Student: A cysteine set among acidic loop residues marks this site on a bacterial UPF0033 domain-containing protein.

The target is: MTPPIDRASLVPGATVDFEDMGCGDLAIALMDAMKPLQPGQILKVRALDSGAVEDIPAWCRMRGHALLLSPDEQDREHYYIQKGA

The starting antibody Fv is: VH: EVQLQESGPSLVKPSQTLSLTCSVTGDSITKRAWSWIRKFPGNKLEYMGYILRFGTLRYHPSLKSRISITRDTSKNQYYLQLNSVTTEDTATYYCARRSGKYWGQGTSVTVSS VL: DIVLTQSPATLSVTPGDSVSLSCRASQSIRDNLHWYQQKSHESPRLLIKYASKLLSGIPSRFSGSGSGTDFTLSINSVETEDFGMYFCQQNRESPLTFGGGTKLEIK

In silico complex, binder last:
């Protein structure tokens, strides 16, 4: 049984705000933001585009990153992405 | 509060390069995406291009051969260059944060002999 | 490029009238449609994001609807400060594009 991830325990290695950046621009921005991180580090992303709820999880799967948290009741705007190996 | 201000010449001759500066206060230009937009006589708006947070550029295809957007992070400024202007480039030029929430006041540029 | 077609080009109305402005996209843009107001001698003002999400500080008489290709901005009981230009803008794909605008003017 996996306990819920405690948002307060996540320490981002970088934080970026992409505002309402859409689809194609978002993917490029995510790739660029991940480049300076080491595997295991966390990127905190603010993404307001309505498609991000589908696009970011798909991007994480394609790139081999772990999506630790998505927007929820406590935080409606942020994604926490852990860089894969 | 975020503020943007355009500066540059109000008159440019045909075939010359239009150069504009956007000065940003209240936000770091390395944290956002920043745009140039122009409004032609007749109230038509064109999204000229923008620079993404990490330096990637997006230009309107019709301008790609003539446009350059750059930034100077030490001055918290970003710039527009538009080469080989014609009278068709006469417009009010705006800098804006890409999100659309913050705009400069606009600067009127006339291209005339 | 995604073309946004706004209609009508001009709306002449009396304060107190309710109006609807149309924006049609040349292909589906989901809900990635934003609405701006621009008055004379002012910069564009963002009113609505994502077809229907009213920005903070914008009067509740403004509302937006639609998805896919057909979008509407509605103003319930137009006030004198509402006259000016209205533009739709798509944020689905580059290049970002604006509609041709609708002028809302006093009759």
């Amino acid at each position: 049984m996996t306990p819920p991830i405690d948002r307060a325990s996540l320490v981002p290695g970088a934080t970026v705000d992409f505002e309402d950046m859409g689809c194609g621009d978002l993917a490029i921005a995510l790739m660029d933001a991940m480049k300076p991180l080491q595997p295991g580090q966390i990127l905190k992303v603010r993404a307001l585009d309505s498609g991000a709820v589908e696009d970011i999880p798909a991007w994480c799967r394609m790139r081999g990153h772990a999506l630790l948290l998505s927007p929820d009741e406590q935080d409606r705007e942020h994604y926490y992405i852990q860089k894969g190996a | 509060e975020v503020q943007l201000q355009e500066s540059g010449p109000s008159l440019v001759k045909p075939s010359q390069t239009l150069s504009l500066t956007c000065s940003v206060t209240g936000d770091s230009i390395t944290k956002r995406a920043w745009s140039w937009i122009r409004k032609f006589p007749g109230n038509k708006l064109e999204y000229m291009g923008y620079i993404l947070r990490f330096g990637t550029l997006r230009y309107h295809p019709s301008l790609k051969s003539r446009i350059s957007i750059t930034r100077d992070t030490s001055k918290n400024q970003y710039y527009l260059q538009l080469n080989s202007v014609t009278t068709e480039d006469t417009a009010t030029y705006y800098c804006a944060r890409r999100s659309g929430k913050y705009w400069g006041q606009g600067t009127s540029v006339t291209v005339s002999s | 490029d995604i073309v946004l077609t706004q209609s009508p080009a001009t709306l002449s109305v009396t304060p107190g009238d309710s109006v609807s402005l149309s924006c049609r996209a040349s292909q589906s843009i989901r809900d990635n449609l934003h609405w701006y107001q621009q008055k004379s001698h002012e910069s564009p003002r963002l009113l609505i994001k994502y077809a229907s999400k009213l920005l903070s500080g914008i009067p509740s008489r403004f509302s937006g609807s639609g998805s896919g290709t057909d979008f509407t901005l509605s103003i319930n009981s137009v006030e004198t400060e509402d006259f000016g230009m209205y533009f739709c803008q798509q944020n689905r794909e580059s290049p970002l594009t604006f509609g041709g605008g609708t002028k809302l003017e006093i009759k």

How do they meet?

Tutor: All structures and binding effects here are computed, not measured, and numbering runs sequentially along each chain. Light-chain Arg92 rests against target Cys23. Heavy-chain arginines pair with target Asp17, Glu19, Asp20 and Asp25, while heavy-chain Phe54 lies against target Val16, Phe18, Asp32 and Ala33. This design is the reference until a variant beats it.

Student: What do heavy-chain F54G, R58F and R98S do?

Tutor: That variant scores below the reference. It removes the Phe54 ring and two arginines that pair with target Asp25, one also reaching Asp20. No reliable pose emerges, and the three effects cannot be separated.

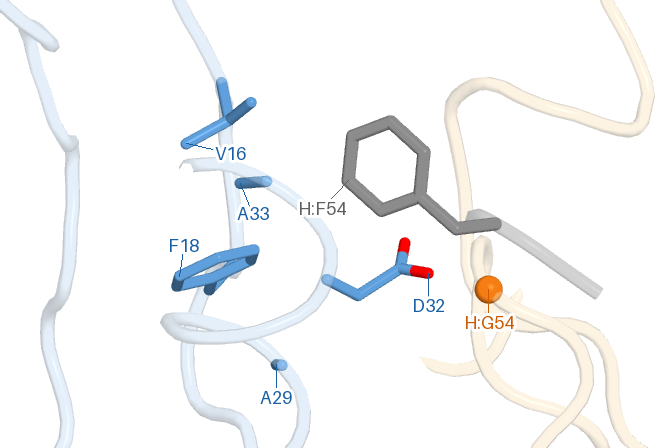
Heavy-chain F54G is shown near target Val16, Phe18, Asp32 and Ala33, with the old side chain gray, the new residue orange and the target blue. Dashes in these pictures mark polar contacts in a single prediction; the text goes by what most predictions agree on, which may be fewer bonds.

Student: And light-chain R92N alone?

Tutor: It is predicted to weaken binding. The shorter asparagine may be unable to cover target Cys23 as arginine does, though the new pose is too uncertain to tell.

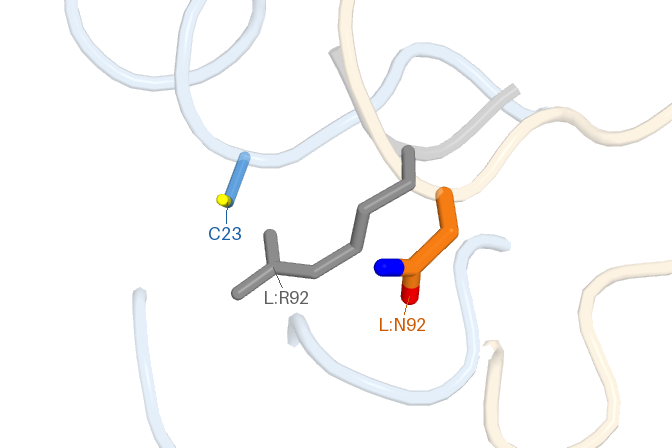
Light-chain R92N is shown beside target Cys23.

Student: What about heavy-chain S99Q with light-chain Y50N and N91K?

Tutor: This variant is superior by the score and becomes the reference. Heavy-chain Gln99 rests on target Glu19, which serine only grazes. Light-chain Asn50 hydrogen-bonds to target Asp20, giving up tyrosine's contacts with Asp49 and Ser50. Light-chain Lys91 keeps the bond to target Asp20's backbone and adds salt bridges to Asp20 and Asp49, although light-chain Lys49 loses its own bridge. Positive charge plausibly suits these acids, but no swap is isolated.

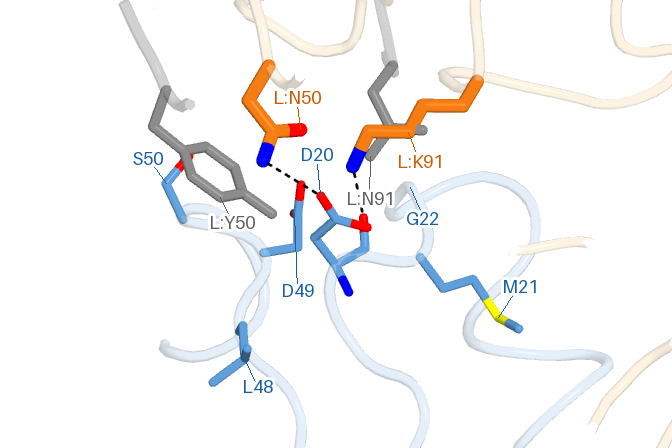
Light-chain N91K and Y50N appear with target Asp20, Gly22, Asp49 and Ser50.

Student: How do heavy-chain L52F and G55Y with light-chain L96K fare?

Tutor: They score about level, so the reference stays. Heavy-chain Phe52 trades leucine's contacts on the target helix for Phe18, and heavy-chain Tyr55 loses glycine's backbone bond to target Asp32. Light-chain Lys96 gains a salt bridge to target Asp25 as heavy-chain Arg98 loses one, so gains and losses may cancel.

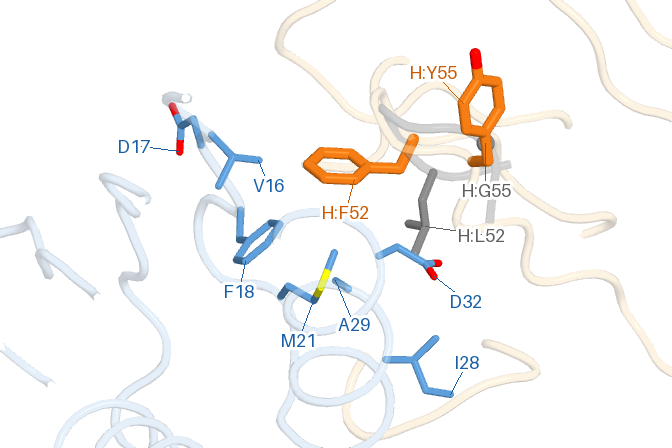
Heavy-chain L52F and G55Y appear with target Phe18, Ile28, Ala29 and Asp32.

Student: What does heavy-chain R98Y do?

Tutor: The modelled interaction gets stronger, and the swap is kept. Tyrosine still touches target Met21 and replaces the Asp25 salt bridge with packing and a hydrogen bond. With other positive groups nearby, a neutral side chain may sit more comfortably beside the methionine.

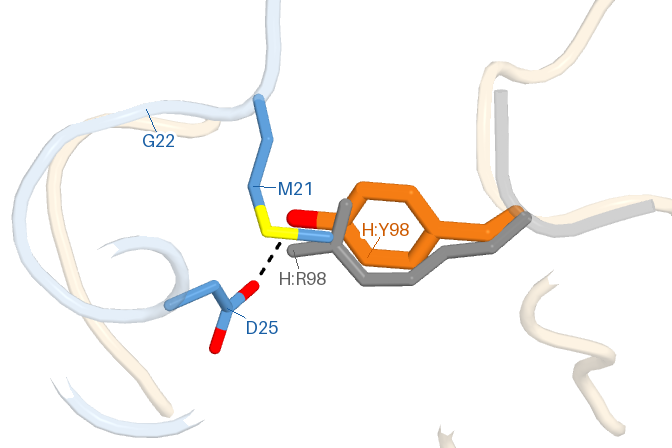
Heavy-chain R98Y is shown with target Met21, Gly22 and Asp25.

Student: And heavy-chain F54N?

Tutor: It scores far below the reference. Phenylalanine spans target Val16, Asp32, Ala33 and Pro36, whereas the asparagine variant has no dependable pose. A small polar amide probably cannot replace a broad ring on this largely nonpolar patch.

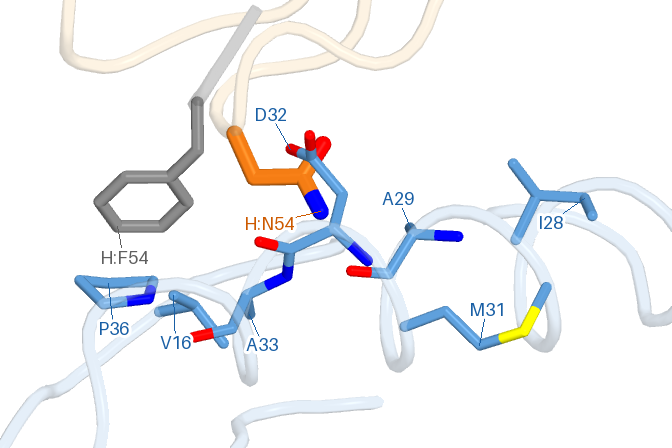
Heavy-chain F54N, laid onto the earlier design's pose, appears with target Val16, Asp32, Ala33 and Pro36.

Student: What happens with heavy-chain R97L and Y98D plus light-chain L96F?

Tutor: The modelled interaction gets much weaker. Heavy-chain Leu97 loses the salt bridge to target Glu19, and heavy-chain Asp98 loses target Met21 and Asp25, perhaps repelled by the acidic loop. Light-chain Phe96 only brushes the target, and the pose shifts, leaving each swap's share unclear.

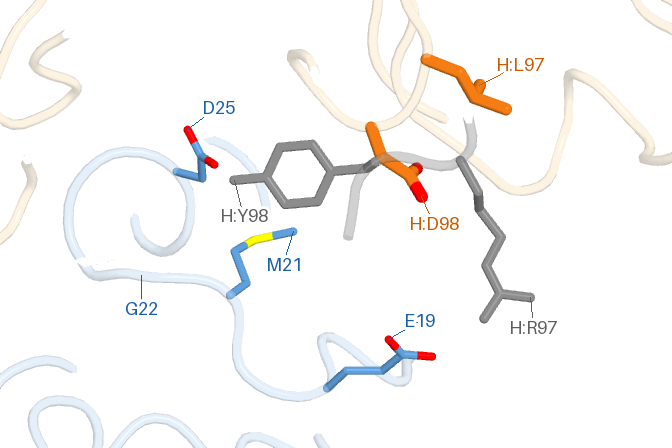
Heavy-chain Y98D and R97L appear with target Glu19, Met21 and Asp25.

Student: Suppose the swaps are heavy-chain L52R and Q99R with light-chain R92K?

Tutor: That variant is far inferior by the score and cannot be placed reliably. In the reference, heavy-chain Leu52 meets target Ile28, Ala29 and Asp32, while the other two positions meet target Glu19 and Cys23. Extra positive charge apparently does not make up for disturbing that fit.

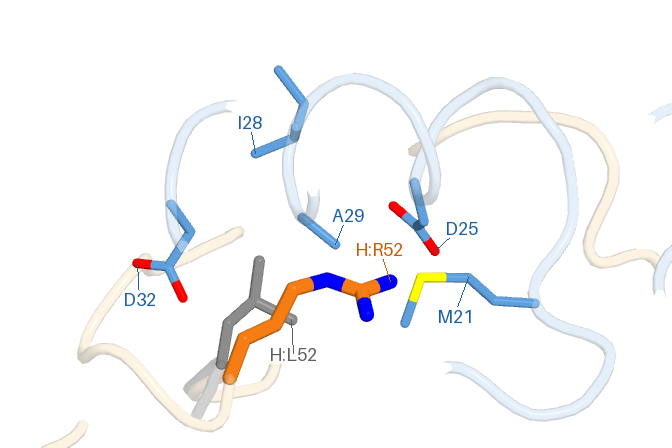
Heavy-chain L52R, overlaid on the earlier design's pose, appears with target Ile28, Ala29 and Asp32.

Student: What about heavy-chain F54L and R58F with light-chain L96F?

Tutor: They are predicted to weaken binding greatly, leaving no trustworthy pose. They replace the Phe54 ring, the arginine lying on target Ile28, and a leucine that hardly reaches the target. Hydrophobicity alone may be insufficient at heavy-chain 54, but the accompanying swaps prevent a firm conclusion.

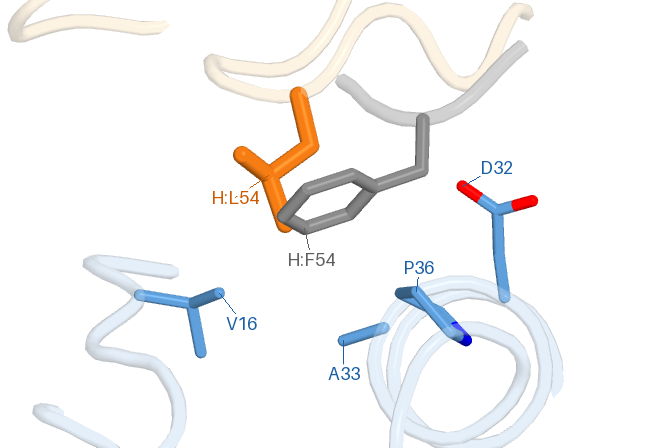
Heavy-chain F54L is shown with target Val16, Asp32, Ala33 and Pro36.

Student: And heavy-chain R53P with light-chain R30K?

Tutor: This pair scores above the reference, and both swaps carry forward. Heavy-chain Pro53 settles against target Phe18, replacing arginine's contacts with Thr15 and Val16. Heavy-chain Phe54 also gains target Phe18, and heavy-chain Leu52 picks up target Met21 while losing some helix contact. Light-chain Lys30 loses the salt bridge to target Asp55. Better nonpolar packing may outweigh the losses, though neither swap is tested alone.

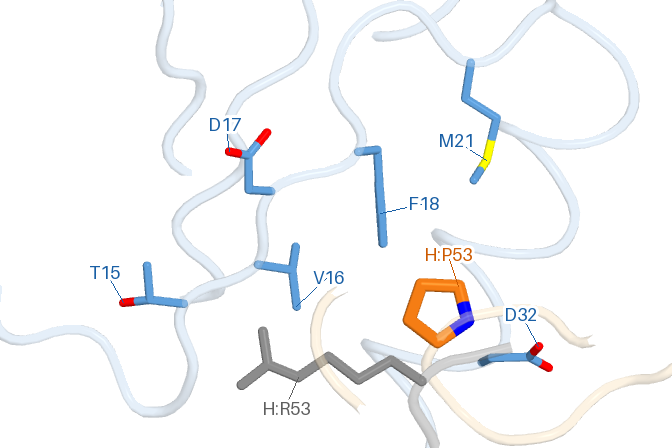
Heavy-chain R53P appears with target Thr15, Val16, Phe18 and Met21.

Student: How does heavy-chain T56Y with light-chain L96D compare?

Tutor: It is inferior by the score. Heavy-chain Tyr56 still meets target Ile28 and Asp32 but lacks threonine's side-chain hydrogen bond. Light-chain Asp96 puts a negative charge beside target Asp25, which loses its bond to heavy-chain Tyr98. Either change could be costly.

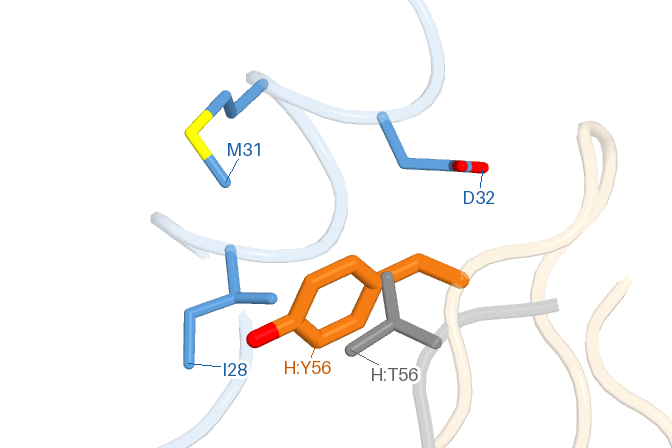
Heavy-chain T56Y is shown with target Ile28, Met31 and Asp32.

Student: What does heavy-chain K31S change?

Tutor: Predicted binding is essentially unchanged, and the swap is not kept. Both residues only skim target Asp17, suggesting this side chain contributes little.

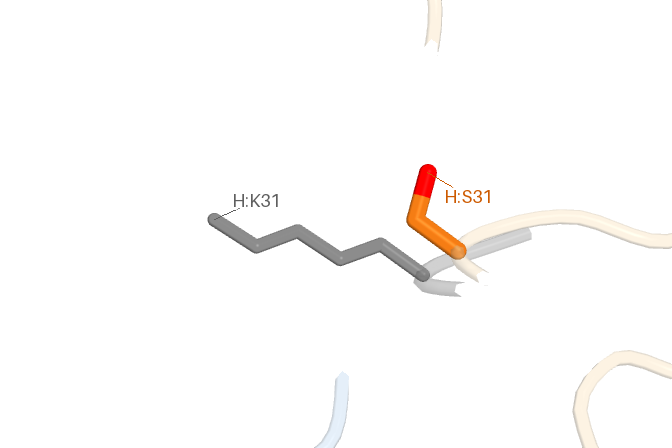
Heavy-chain K31S is shown with no target residue close enough to draw.

Student: What about heavy-chain P53K and Q99S with light-chain N50Y?

Tutor: The variant scores far below the reference. Heavy-chain Lys53 contacts target Val16 instead of Phe18, and heavy-chain Ser99 exchanges packing for a backbone bond to target Glu19. Light-chain Tyr50 spreads over target Asp20, Leu48 and Asp49, while light-chain Lys91 switches its salt bridge from target Asp49 to Asp20. Losing proline's fit may matter, but these contacts do not clearly explain so large a drop.

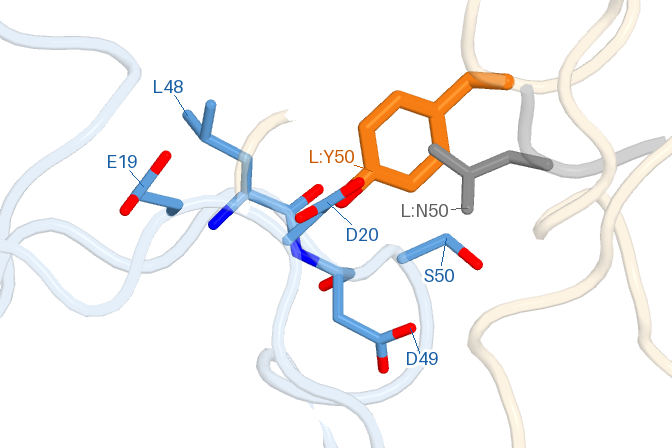
Light-chain N50Y appears with target Asp20, Leu48 and Asp49.

Student: And light-chain D31N with R92T?

Tutor: The modelled interaction gets much weaker. Light-chain Asn31 removes a like charge near target Asp49 but loses the hydrogen bond to Ser50. Light-chain Thr92 no longer holds target Cys23. Together with R92N, this suggests arginine's reach matters, although Asn31 may contribute here.

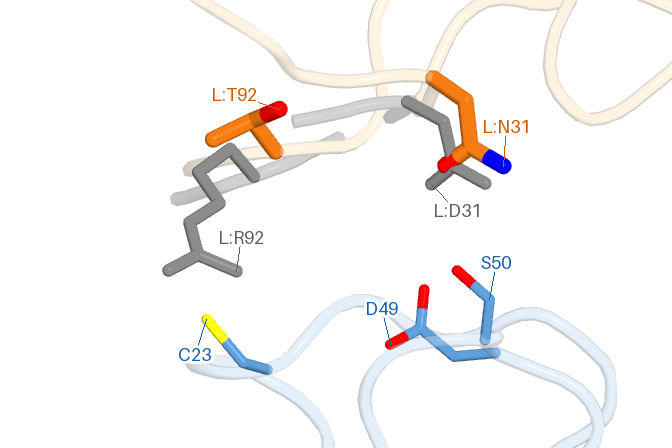
Light-chain R92T and D31N appear with target Cys23, Asp49 and Ser50.

Student: What follows from heavy-chain L57T and Q99S with light-chain K91N?

Tutor: The combination is predicted to strengthen binding and becomes the reference. Heavy-chain Ser99 now hydrogen-bonds to target Glu19 through both backbone and side chain. Light-chain Asn91 gives up the bridge to target Asp49, keeps the Asp20 backbone bond and adds one to Gly22. Heavy-chain 57 makes no lasting contact either way. Short polar residues may fit this loop well, but Q99S also appears in a much poorer variant, so the credit stays with the combination.

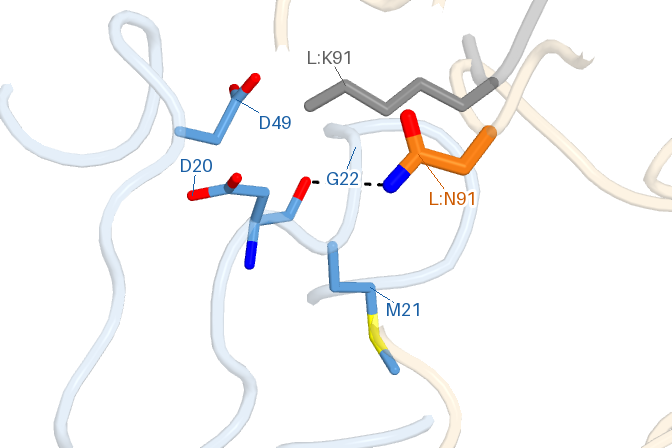
Light-chain K91N is shown with target Asp20, Gly22 and Asp49.

Student: How about heavy-chain R58N and Y98L?

Tutor: They score about the same as the reference, which stays. Heavy-chain Asn58 loses arginine's contacts with target Asp25 and Ile28, and heavy-chain Leu98 scarcely reaches target Met21. Heavy-chain Thr56 picks up target Ile28, perhaps compensating.

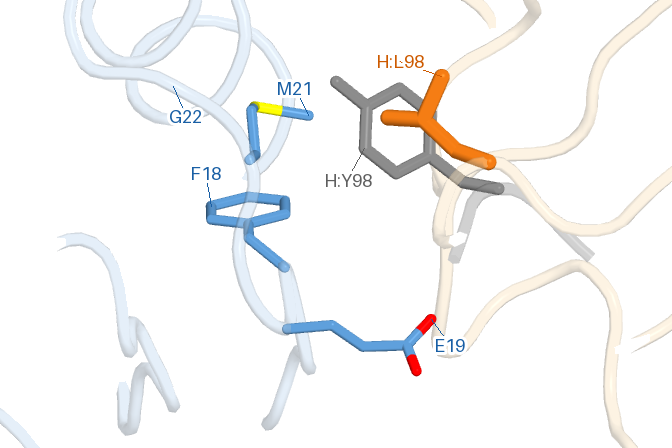
Heavy-chain Y98L appears with target Phe18, Glu19, Met21 and Gly22.

Student: And heavy-chain Y98V alone?

Tutor: The modelled interaction holds steady, so tyrosine stays. Valine loses the contact with target Met21 at no clear cost. The earlier gain from R98Y may therefore owe more to removing arginine than to adding a ring, though the surrounding residues now differ.

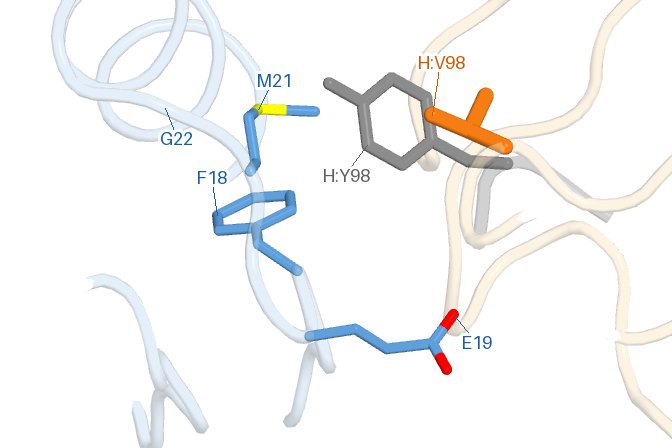
Heavy-chain Y98V is shown near target Glu19 and Met21.

Student: Which design comes out best overall?

Tutor: The one carrying heavy-chain R53P, L57T and R98Y with light-chain R30K and Y50N. Heavy-chain Ser99 and light-chain Asn91 are back to their starting identities. It scores far above the start, with a confidently predicted interface.

Its sequence is: VH: EVQLQESGPSLVKPSQTLSLTCSVTGDSITKRAWSWIRKFPGNKLEYMGYILPFGTTRYHPSLKSRISITRDTSKNQYYLQLNSVTTEDTATYYCARYSGKYWGQGTSVTVSS VL: DIVLTQSPATLSVTPGDSVSLSCRASQSIKDNLHWYQQKSHESPRLLIKNASKLLSGIPSRFSGSGSGTDFTLSINSVETEDFGMYFCQQNRESPLTFGGGTKLEIK

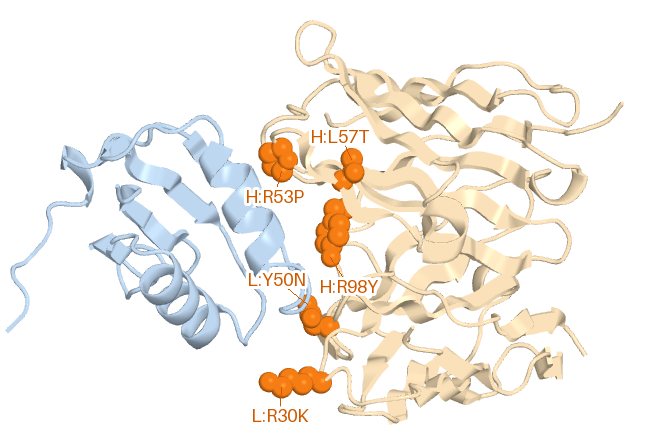
The whole final complex shows the target in pale blue and the binder in pale orange, with side chains that differ from the start as orange spheres.

Student: So what does this target want from a binder?

Tutor: The predictions most clearly favor an aromatic ring at heavy-chain 54, against the target helix around Asp32 and Ala33, and arginine at light-chain 92, beside target Cys23. On the less direct evidence of combined swaps, they favor heavy-chain Pro53 on target Phe18, heavy-chain Thr56 bonding to target Asp32, heavy-chain Arg97 and Ser99 at target Glu19, and light-chain Asn91 along the loop backbone. Heavy-chain 98 suits a neutral residue, with tyrosine, leucine and valine scoring alike.

They argue against shrinking heavy-chain Phe54 or light-chain Arg92 and, more tentatively, against placing acids near target Asp25 or adding positive charge where nonpolar residues already fit.